# Side-chain swaps in a nanobody against a bacterial endonuclease

This site on a bacterial endonuclease posed a mixed chemical problem: an exposed strand carrying leucine, valine and tyrosine lay among charged side chains and near the polar end of the chain. A nanobody had to cover the greasy patch while satisfying its polar surroundings. All structures and effects described here came from a structural model and are plausible but untested predictions.

Target sequence: MKHWFVYMVRCADRSLYTGIATDVDRRVEEHNSTGNLGAKYTRARQPVNLVYSETAESRSEASKREYKIKKMTKLAKEKLITST

Starting nanobody: QVQLVESGGGLVQAGGSLRLSCGASGTFLRIYNTGWYRQASGKQRELVASIERSGITEYADSVKGRFTISRDNAKNTVYLQMNSLKPEDTAVYYCKALIFDRGRSDHYWGQGTQVTVSS

The two are predicted to dock like this:
């Protein structure tokens, strides 16, 4: 059974990056790797640390939720991290 | 199954100190973002302090300078040192942690520990 997650990482410059994955721990390791496995944004801002994760019912639902989170203000994202 | 266990609550006089502990049970766990929350009778639960795996902390204004959150990753434990306690700090204190366990990341809450500050 494949579970989808929507997650946020805190980057070294304190910014937040949002993504989806089926294995969040491995994805965070990829973001912190020296190769091309992470994203351009996080590769420039290593190290990153997981600060938020939520389950989603499907890849489609994870993508919709990721989009909504990306559109949030930094303050709203910070409240989501601490309130959940 | 992962459990968070709070300890260190109790009755203390105003001006006193308490140290709360929140331990995670289980092997091969990674603890990420962890926070202490409190709920006074008849009030909404509020964030008191949080700490990220990197060590970055955040505090509610009402406790800044009096409370200190810390973590010991080797012991999978997070602490809340509460100094200069006031009657207004009386509440049930809960810890909450984002924990990675065996391919799954999820949020876990403790059952709560009562802190009572007498005048």
């Amino acid at each position: 059974m494949k579970h989808w997650f929507v997650y946020m990482v805190r980057c070294a410059d304190r910014s937040l990056y949002t993504g989806i994955a089926t294995d969040v721990d491995r994805r965070v390791e990829e973001h912190n790797s020296t190769g091309n496995l992470g994203a351009k944004y996080t590769r420039a801002r290593q190290p990153v640390n997981l600060v938020y994760s939520e389950t989603a019912e499907s890849r489609s639902e994870a993508s919709k939720r990721e989009y909504k989170i990306k559109k949030m203000t930094k303050l709203a994202k910070e409240k989501l991290i601490t309130s959940t | 199954q992962v459990q968070l266990v709070e300890s260190g609550g109790g009755l203390v006089q105003a001006g006193g100190s308490l140290r709360l502990s929140c331990g995670a049970s289980g092997t091969f766990l990674r603890i990420y973002n962890t926070g202490w929350y409190r709920q006074a009778s008849g009030k909404q639960r509020e964030l008191v302090a949080s700490i990220e795996r990197s060590g970055i902390t955040e505090y509610a204004d009402s406790v800044k300078g009096r409370f200190t959150i810390s973590r010991d990753n080797a012991k999978n434990t997070v602490y809340l040192q509460m100094n200069s306690l006031k009657p207004e700090d009386t509440a049930v204190y809960y810890c909450k942690a984002l924990i990675f366990d065996r391919g799954r990341s999820d949020h876990y809450w403790g059952q709560g520990t009562q802190v009572t500050v007498s005048s």

Residues are numbered sequentially along each chain, without an antibody numbering scheme. Each design was made from and compared with the reference, the best design up to that point.

## His107→Tyr

In CDR3, His107 hydrogen-bonded to the backbone of target Ser53 and rested against target Thr84. With tyrosine there, the design was predicted to bind more weakly. No reliable pose emerged; the longer side chain may have been unable to keep that hydrogen bond.

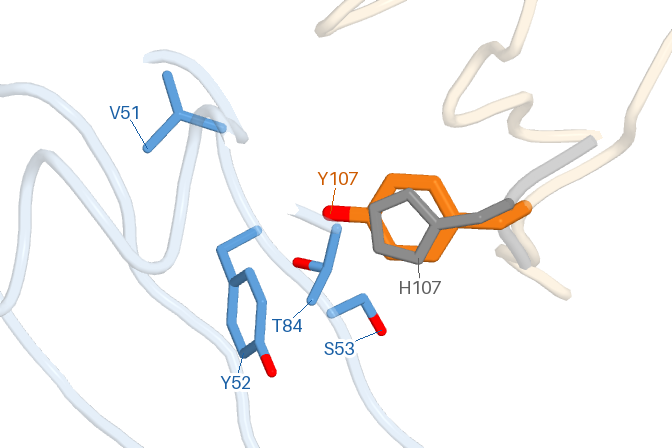
His107→Tyr near target Val51, Tyr52, Ser53 and Thr84, with the old side chain gray, the new one orange and target residues blue. These views use one predicted model apiece and draw its polar contacts as dashes; the text follows the consensus of the predictions, so the two can differ.

## Ile56→Val + Phe100→Tyr

Ile56 in CDR2 had no steady target contact, while Phe100 in CDR3 lay against target Asp25. Predicted affinity increased, making this design the reference. Tyr100 kept that contact and added a hydrogen bond to target Asp23. Val56 grazed target Arg14, which also gained a salt bridge from binder Glu52. Either new polar link could have helped, but neither swap was tested alone.

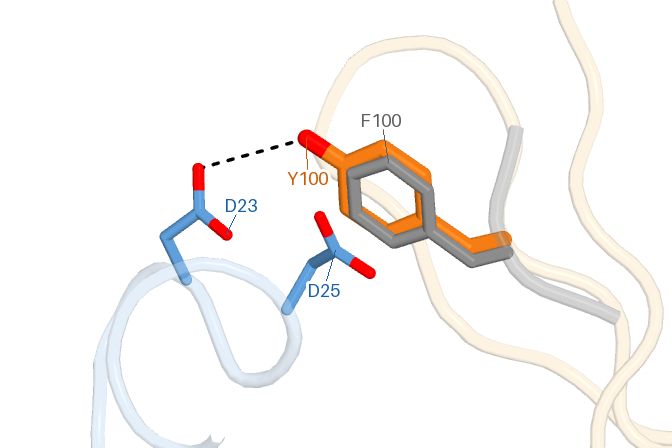
Phe100→Tyr beside target Asp23 and Asp25.

## Val56→Thr

Val56 only brushed target Arg14. Swapping in threonine left predicted binding essentially unchanged, and valine stayed. Thr56 sat more fully against the arginine, suggesting that this position accepted a small branched side chain, polar or not.

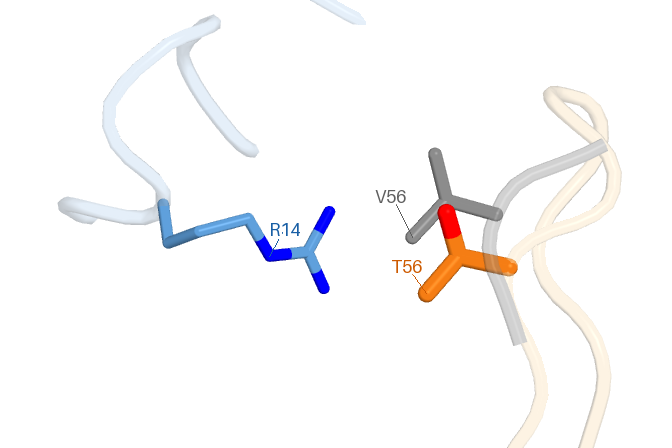
Val56→Thr beside target Arg14.

## Glu52→Gln

Glu52 in CDR2 formed salt bridges with target Arg10 and Arg14, hydrogen-bonded to target Asn49 and touched target Val51. Predicted binding was much weaker with glutamine. The model found no dependable pose. Glutamine has nearly the same shape but no charge, so the lost salt bridges were the likely cause.

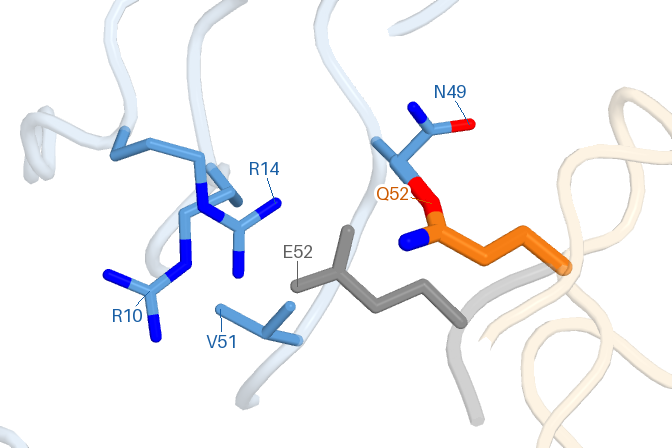
Glu52→Gln among target Arg10, Arg14, Asn49 and Val51.

## Tyr32→Pro

Tyr32 in CDR1 hydrogen-bonded to target Asp25 and leaned on target Leu50. The predicted effect of proline was strongly negative, and the binder's placement became uncertain. Proline offers no large aromatic surface and restricts the backbone, either of which could have mattered.

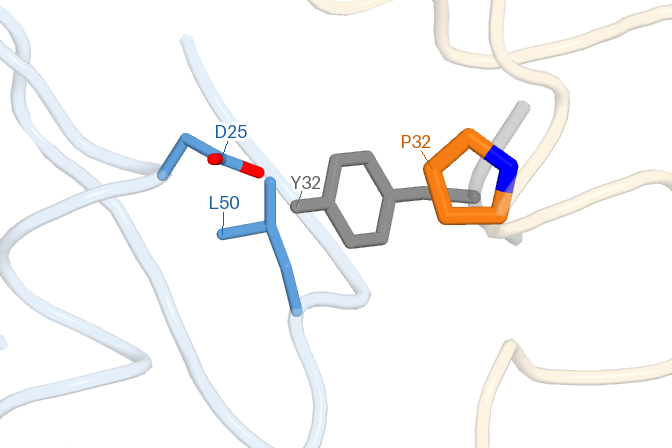
Tyr32→Pro, overlaid on the reference pose, near target Asp25 and Leu50.

## Leu98→Gly

Leu98 in CDR3 lay along the target strand from Leu50 to Ser53. Predicted affinity decreased with glycine, and no convincing pose remained. Removing the side chain probably left the hydrophobic patch uncovered and loosened the loop.

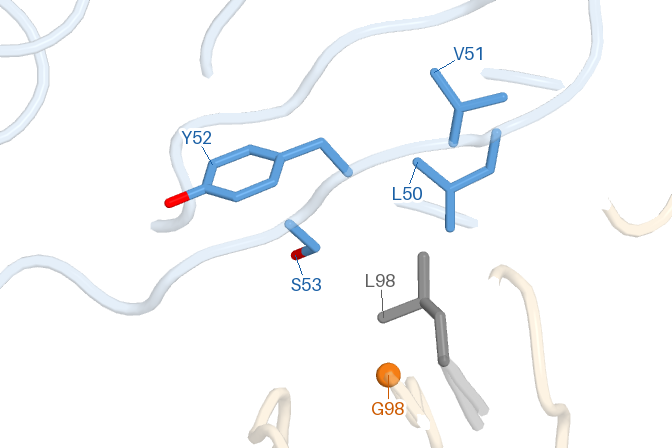
Leu98→Gly facing target Leu50, Val51, Tyr52 and Ser53.

## Tyr32→Phe + Tyr100→Ile

Binder Tyr32 touched target Leu50 and hydrogen-bonded to target Asp25; binder Tyr100 touched that aspartate and hydrogen-bonded to target Asp23. The double swap was predicted to bind far more weakly. It gave no trustworthy pose. Both hydroxyls facing this acidic patch were gone, along with one ring, but this design could not apportion the loss.

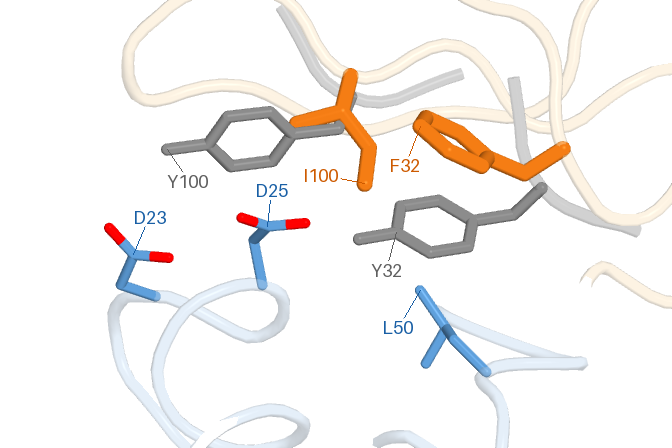
Tyr32→Phe + Tyr100→Ile, overlaid on the reference pose, near target Asp23, Asp25 and Leu50.

## Asn33→Ile

Asn33 in CDR1 sat against target Val51. With isoleucine, predicted affinity increased greatly, and this design became the reference. Ile33 touched the same valine, probably suiting its nonpolar surface better than an amide that must shed water to be buried. Elsewhere, binder Tyr37 and Arg45 reached target Thr84 and binder Arg53 met target Asn49, while binder Tyr100 lost its hydrogen bond to target Asp23.

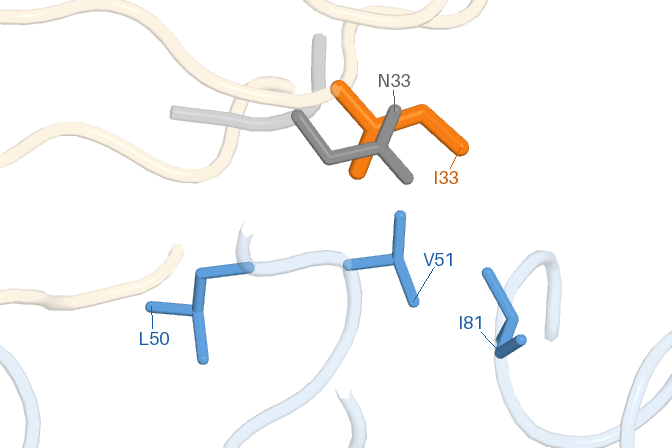
Asn33→Ile near target Leu50, Val51 and Ile81.

## Glu52→Pro + Tyr100→Leu

Glu52 paired with target Arg10 and Arg14 and touched target Val51, while Tyr100 rested on target Asp25. Together, the swaps had a large negative predicted effect and left the pose unresolved. Losing the charge may have been enough, as with glutamine, so little could be learned about Leu100.

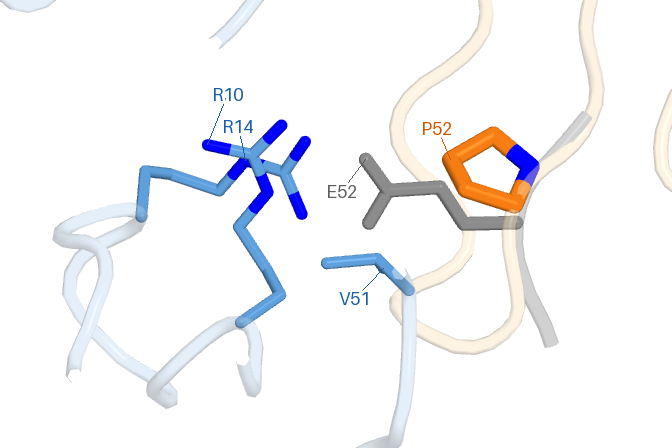
Glu52→Pro, overlaid on the reference pose, near target Arg10, Arg14 and Val51.

## Leu98→Tyr

Leu98 covered target Leu50, Val51 and Tyr52. The tyrosine design was predicted to bind much more weakly and could not be placed with confidence. Since glycine had also done poorly, the strand seemed to need a side chain of particular size, which tyrosine may have exceeded.

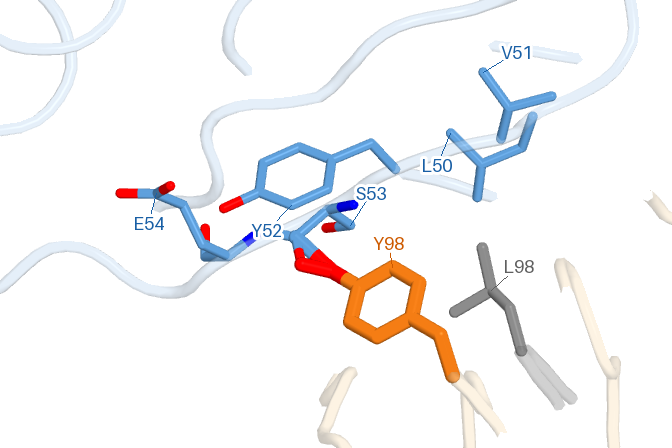
Leu98→Tyr along target Leu50, Val51, Tyr52, Ser53 and Glu54.

## Glu52→Gln in the Ile33 background

Glu52 still bridged target Arg10 and Arg14 and touched target Val51. Predicted affinity decreased sharply with glutamine, again without a reliable pose. The gain from Ile33 apparently could not compensate for the missing charge.

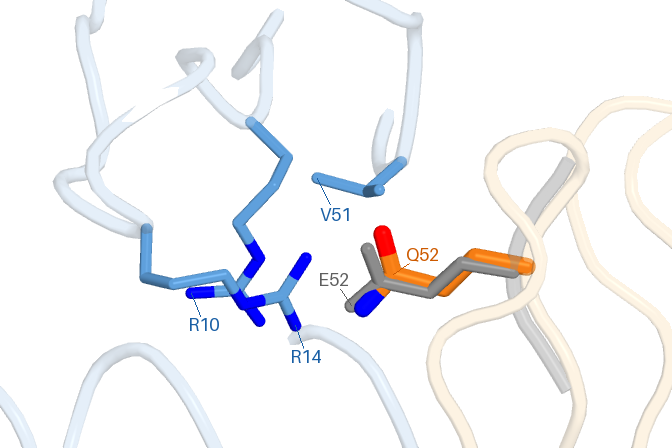
Glu52→Gln, overlaid on the reference pose, near target Arg10, Arg14 and Val51.

## Tyr32→Phe

Tyr32 retained its hydrogen bond to target Asp25 and its contact with target Leu50. Phenylalanine alone made predicted binding much weaker, with no settled pose. Only the hydroxyl had been removed, suggesting that a ring this size was insufficient without its polar anchor.

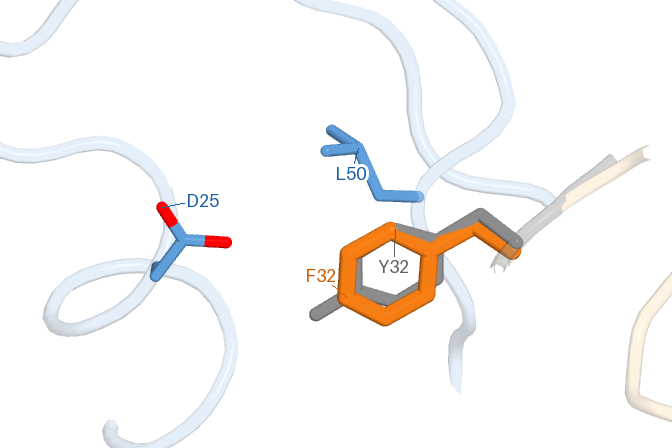
Tyr32→Phe, overlaid on the reference pose, near target Asp25 and Leu50.

## Lys96→Thr

At the base of CDR3, Lys96 hydrogen-bonded to the backbone of target Ser83. The predicted effect of threonine was strongly negative. No credible pose was found; threonine was probably too short to reach the target's tail, and it lacked the positive charge suited to a backbone carbonyl.

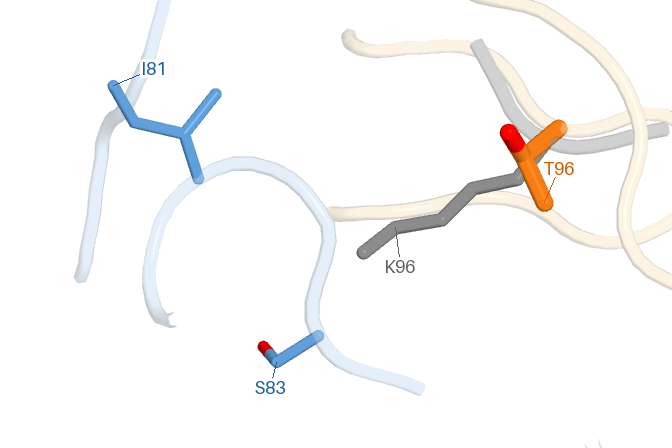
Lys96→Thr, overlaid on the reference pose, near target Ile81 and Ser83.

## Leu98→Ile

Leu98 rested on target Leu50, Val51 and Tyr52. Its isomer isoleucine was predicted to bind far more weakly and yielded no dependable pose. Size and hydrophobicity were preserved, so branching closer to the backbone may have spoiled the fit.

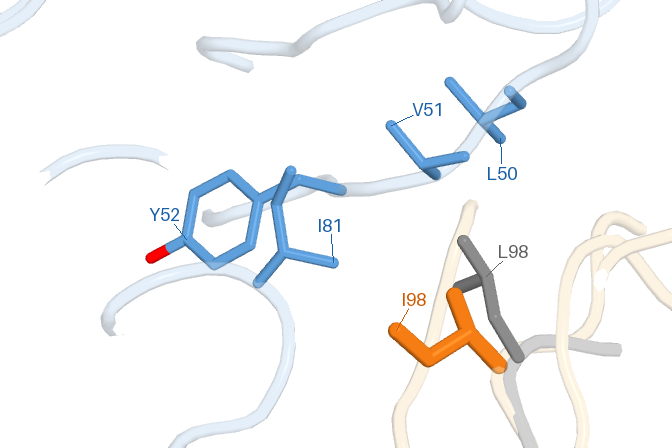
Leu98→Ile, overlaid on the reference pose, near target Leu50, Val51, Tyr52 and Ile81.

## Tyr32→Trp

Tyr32 linked target Asp25, through its hydrogen bond, with target Leu50. The tryptophan design was predicted to bind more tightly and became the reference. Trp32 made no hydrogen bond to the aspartate but lay across target Asn49 and Leu50. That bond was therefore dispensable: the broader ring probably compensated through packing that phenylalanine could not supply.

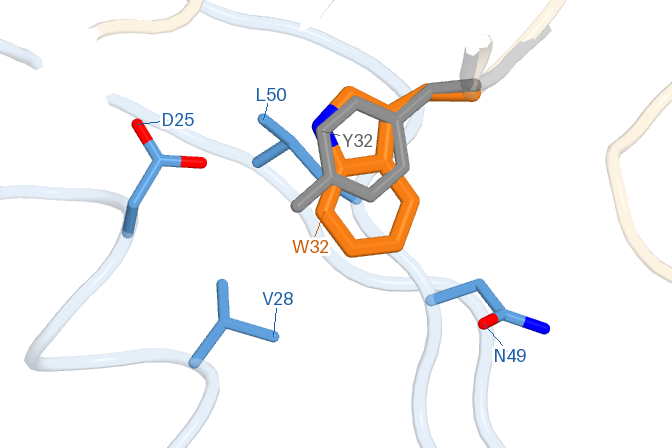
Tyr32→Trp among target Asp25, Val28, Asn49 and Leu50.

## Glu52→Pro + Leu98→Phe

Glu52 touched target Val51 and paired with target Arg10 and Arg14, though it also lay near the like-charged target Glu78. Leu98 covered target Leu50 through Tyr52. Predicted binding was much weaker after both swaps. The nanobody adopted a different pose, with Pro52 against target Asn49 and Phe98 along target Leu50 through Ser53. The lost salt bridges and the bulkier ring could each have contributed.

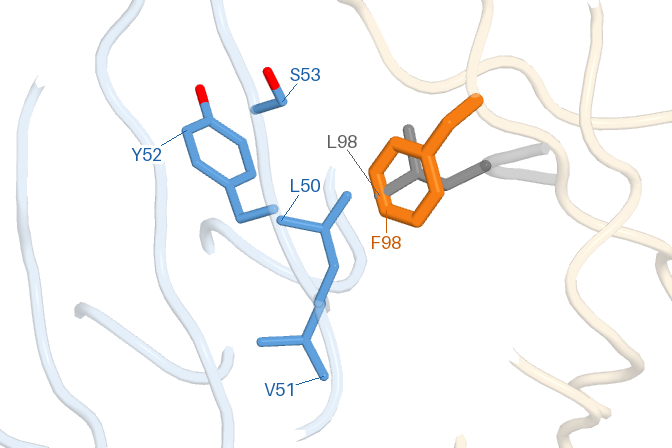
Leu98→Phe along target Leu50, Val51, Tyr52 and Ser53.

## The final reference

The best design carried Tyr32→Trp + Asn33→Ile + Ile56→Val + Phe100→Tyr. It was predicted to bind far more tightly than the start, with a confidently modelled interface.

Final nanobody: QVQLVESGGGLVQAGGSLRLSCGASGTFLRIWITGWYRQASGKQRELVASIERSGVTEYADSVKGRFTISRDNAKNTVYLQMNSLKPEDTAVYYCKALIYDRGRSDHYWGQGTQVTVSS

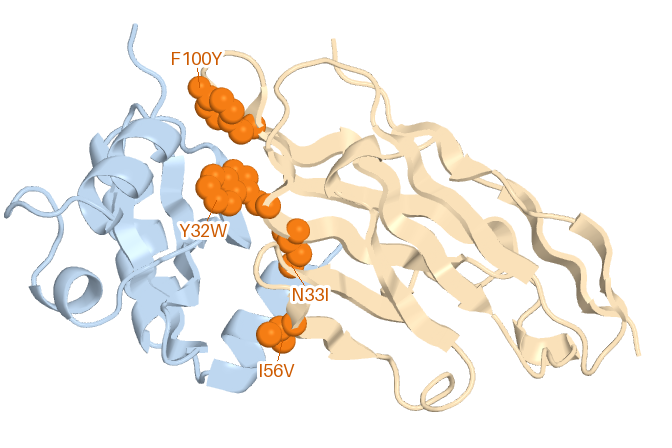
The final complex, with the target pale blue, the binder pale orange and side chains that differ from the start shown as orange spheres.

## What the predictions favored

The predictions favored a close-fitting hydrophobic cover over target Asn49 through Tyr52: a broad tryptophan ring at binder position 32, isoleucine at 33 and specifically leucine at 98. Around it, they favored a negative Glu52 facing target Arg10 and Arg14, and a long, positive Lys96 reaching the backbone of target Ser83. Binder His107 was preferred to tyrosine, while position 56 accepted valine or threonine.

Binder Tyr100 and Ser105 met target Asp25, and framework Tyr37, Arg45, Leu47 and Trp109 held the target's tail at Thr82 and Thr84, although none was tested individually. The changes to avoid in the binder were neutralizing position 52, shortening 96 to threonine, shrinking, enlarging or rebranching 98, and placing proline or phenylalanine at 32.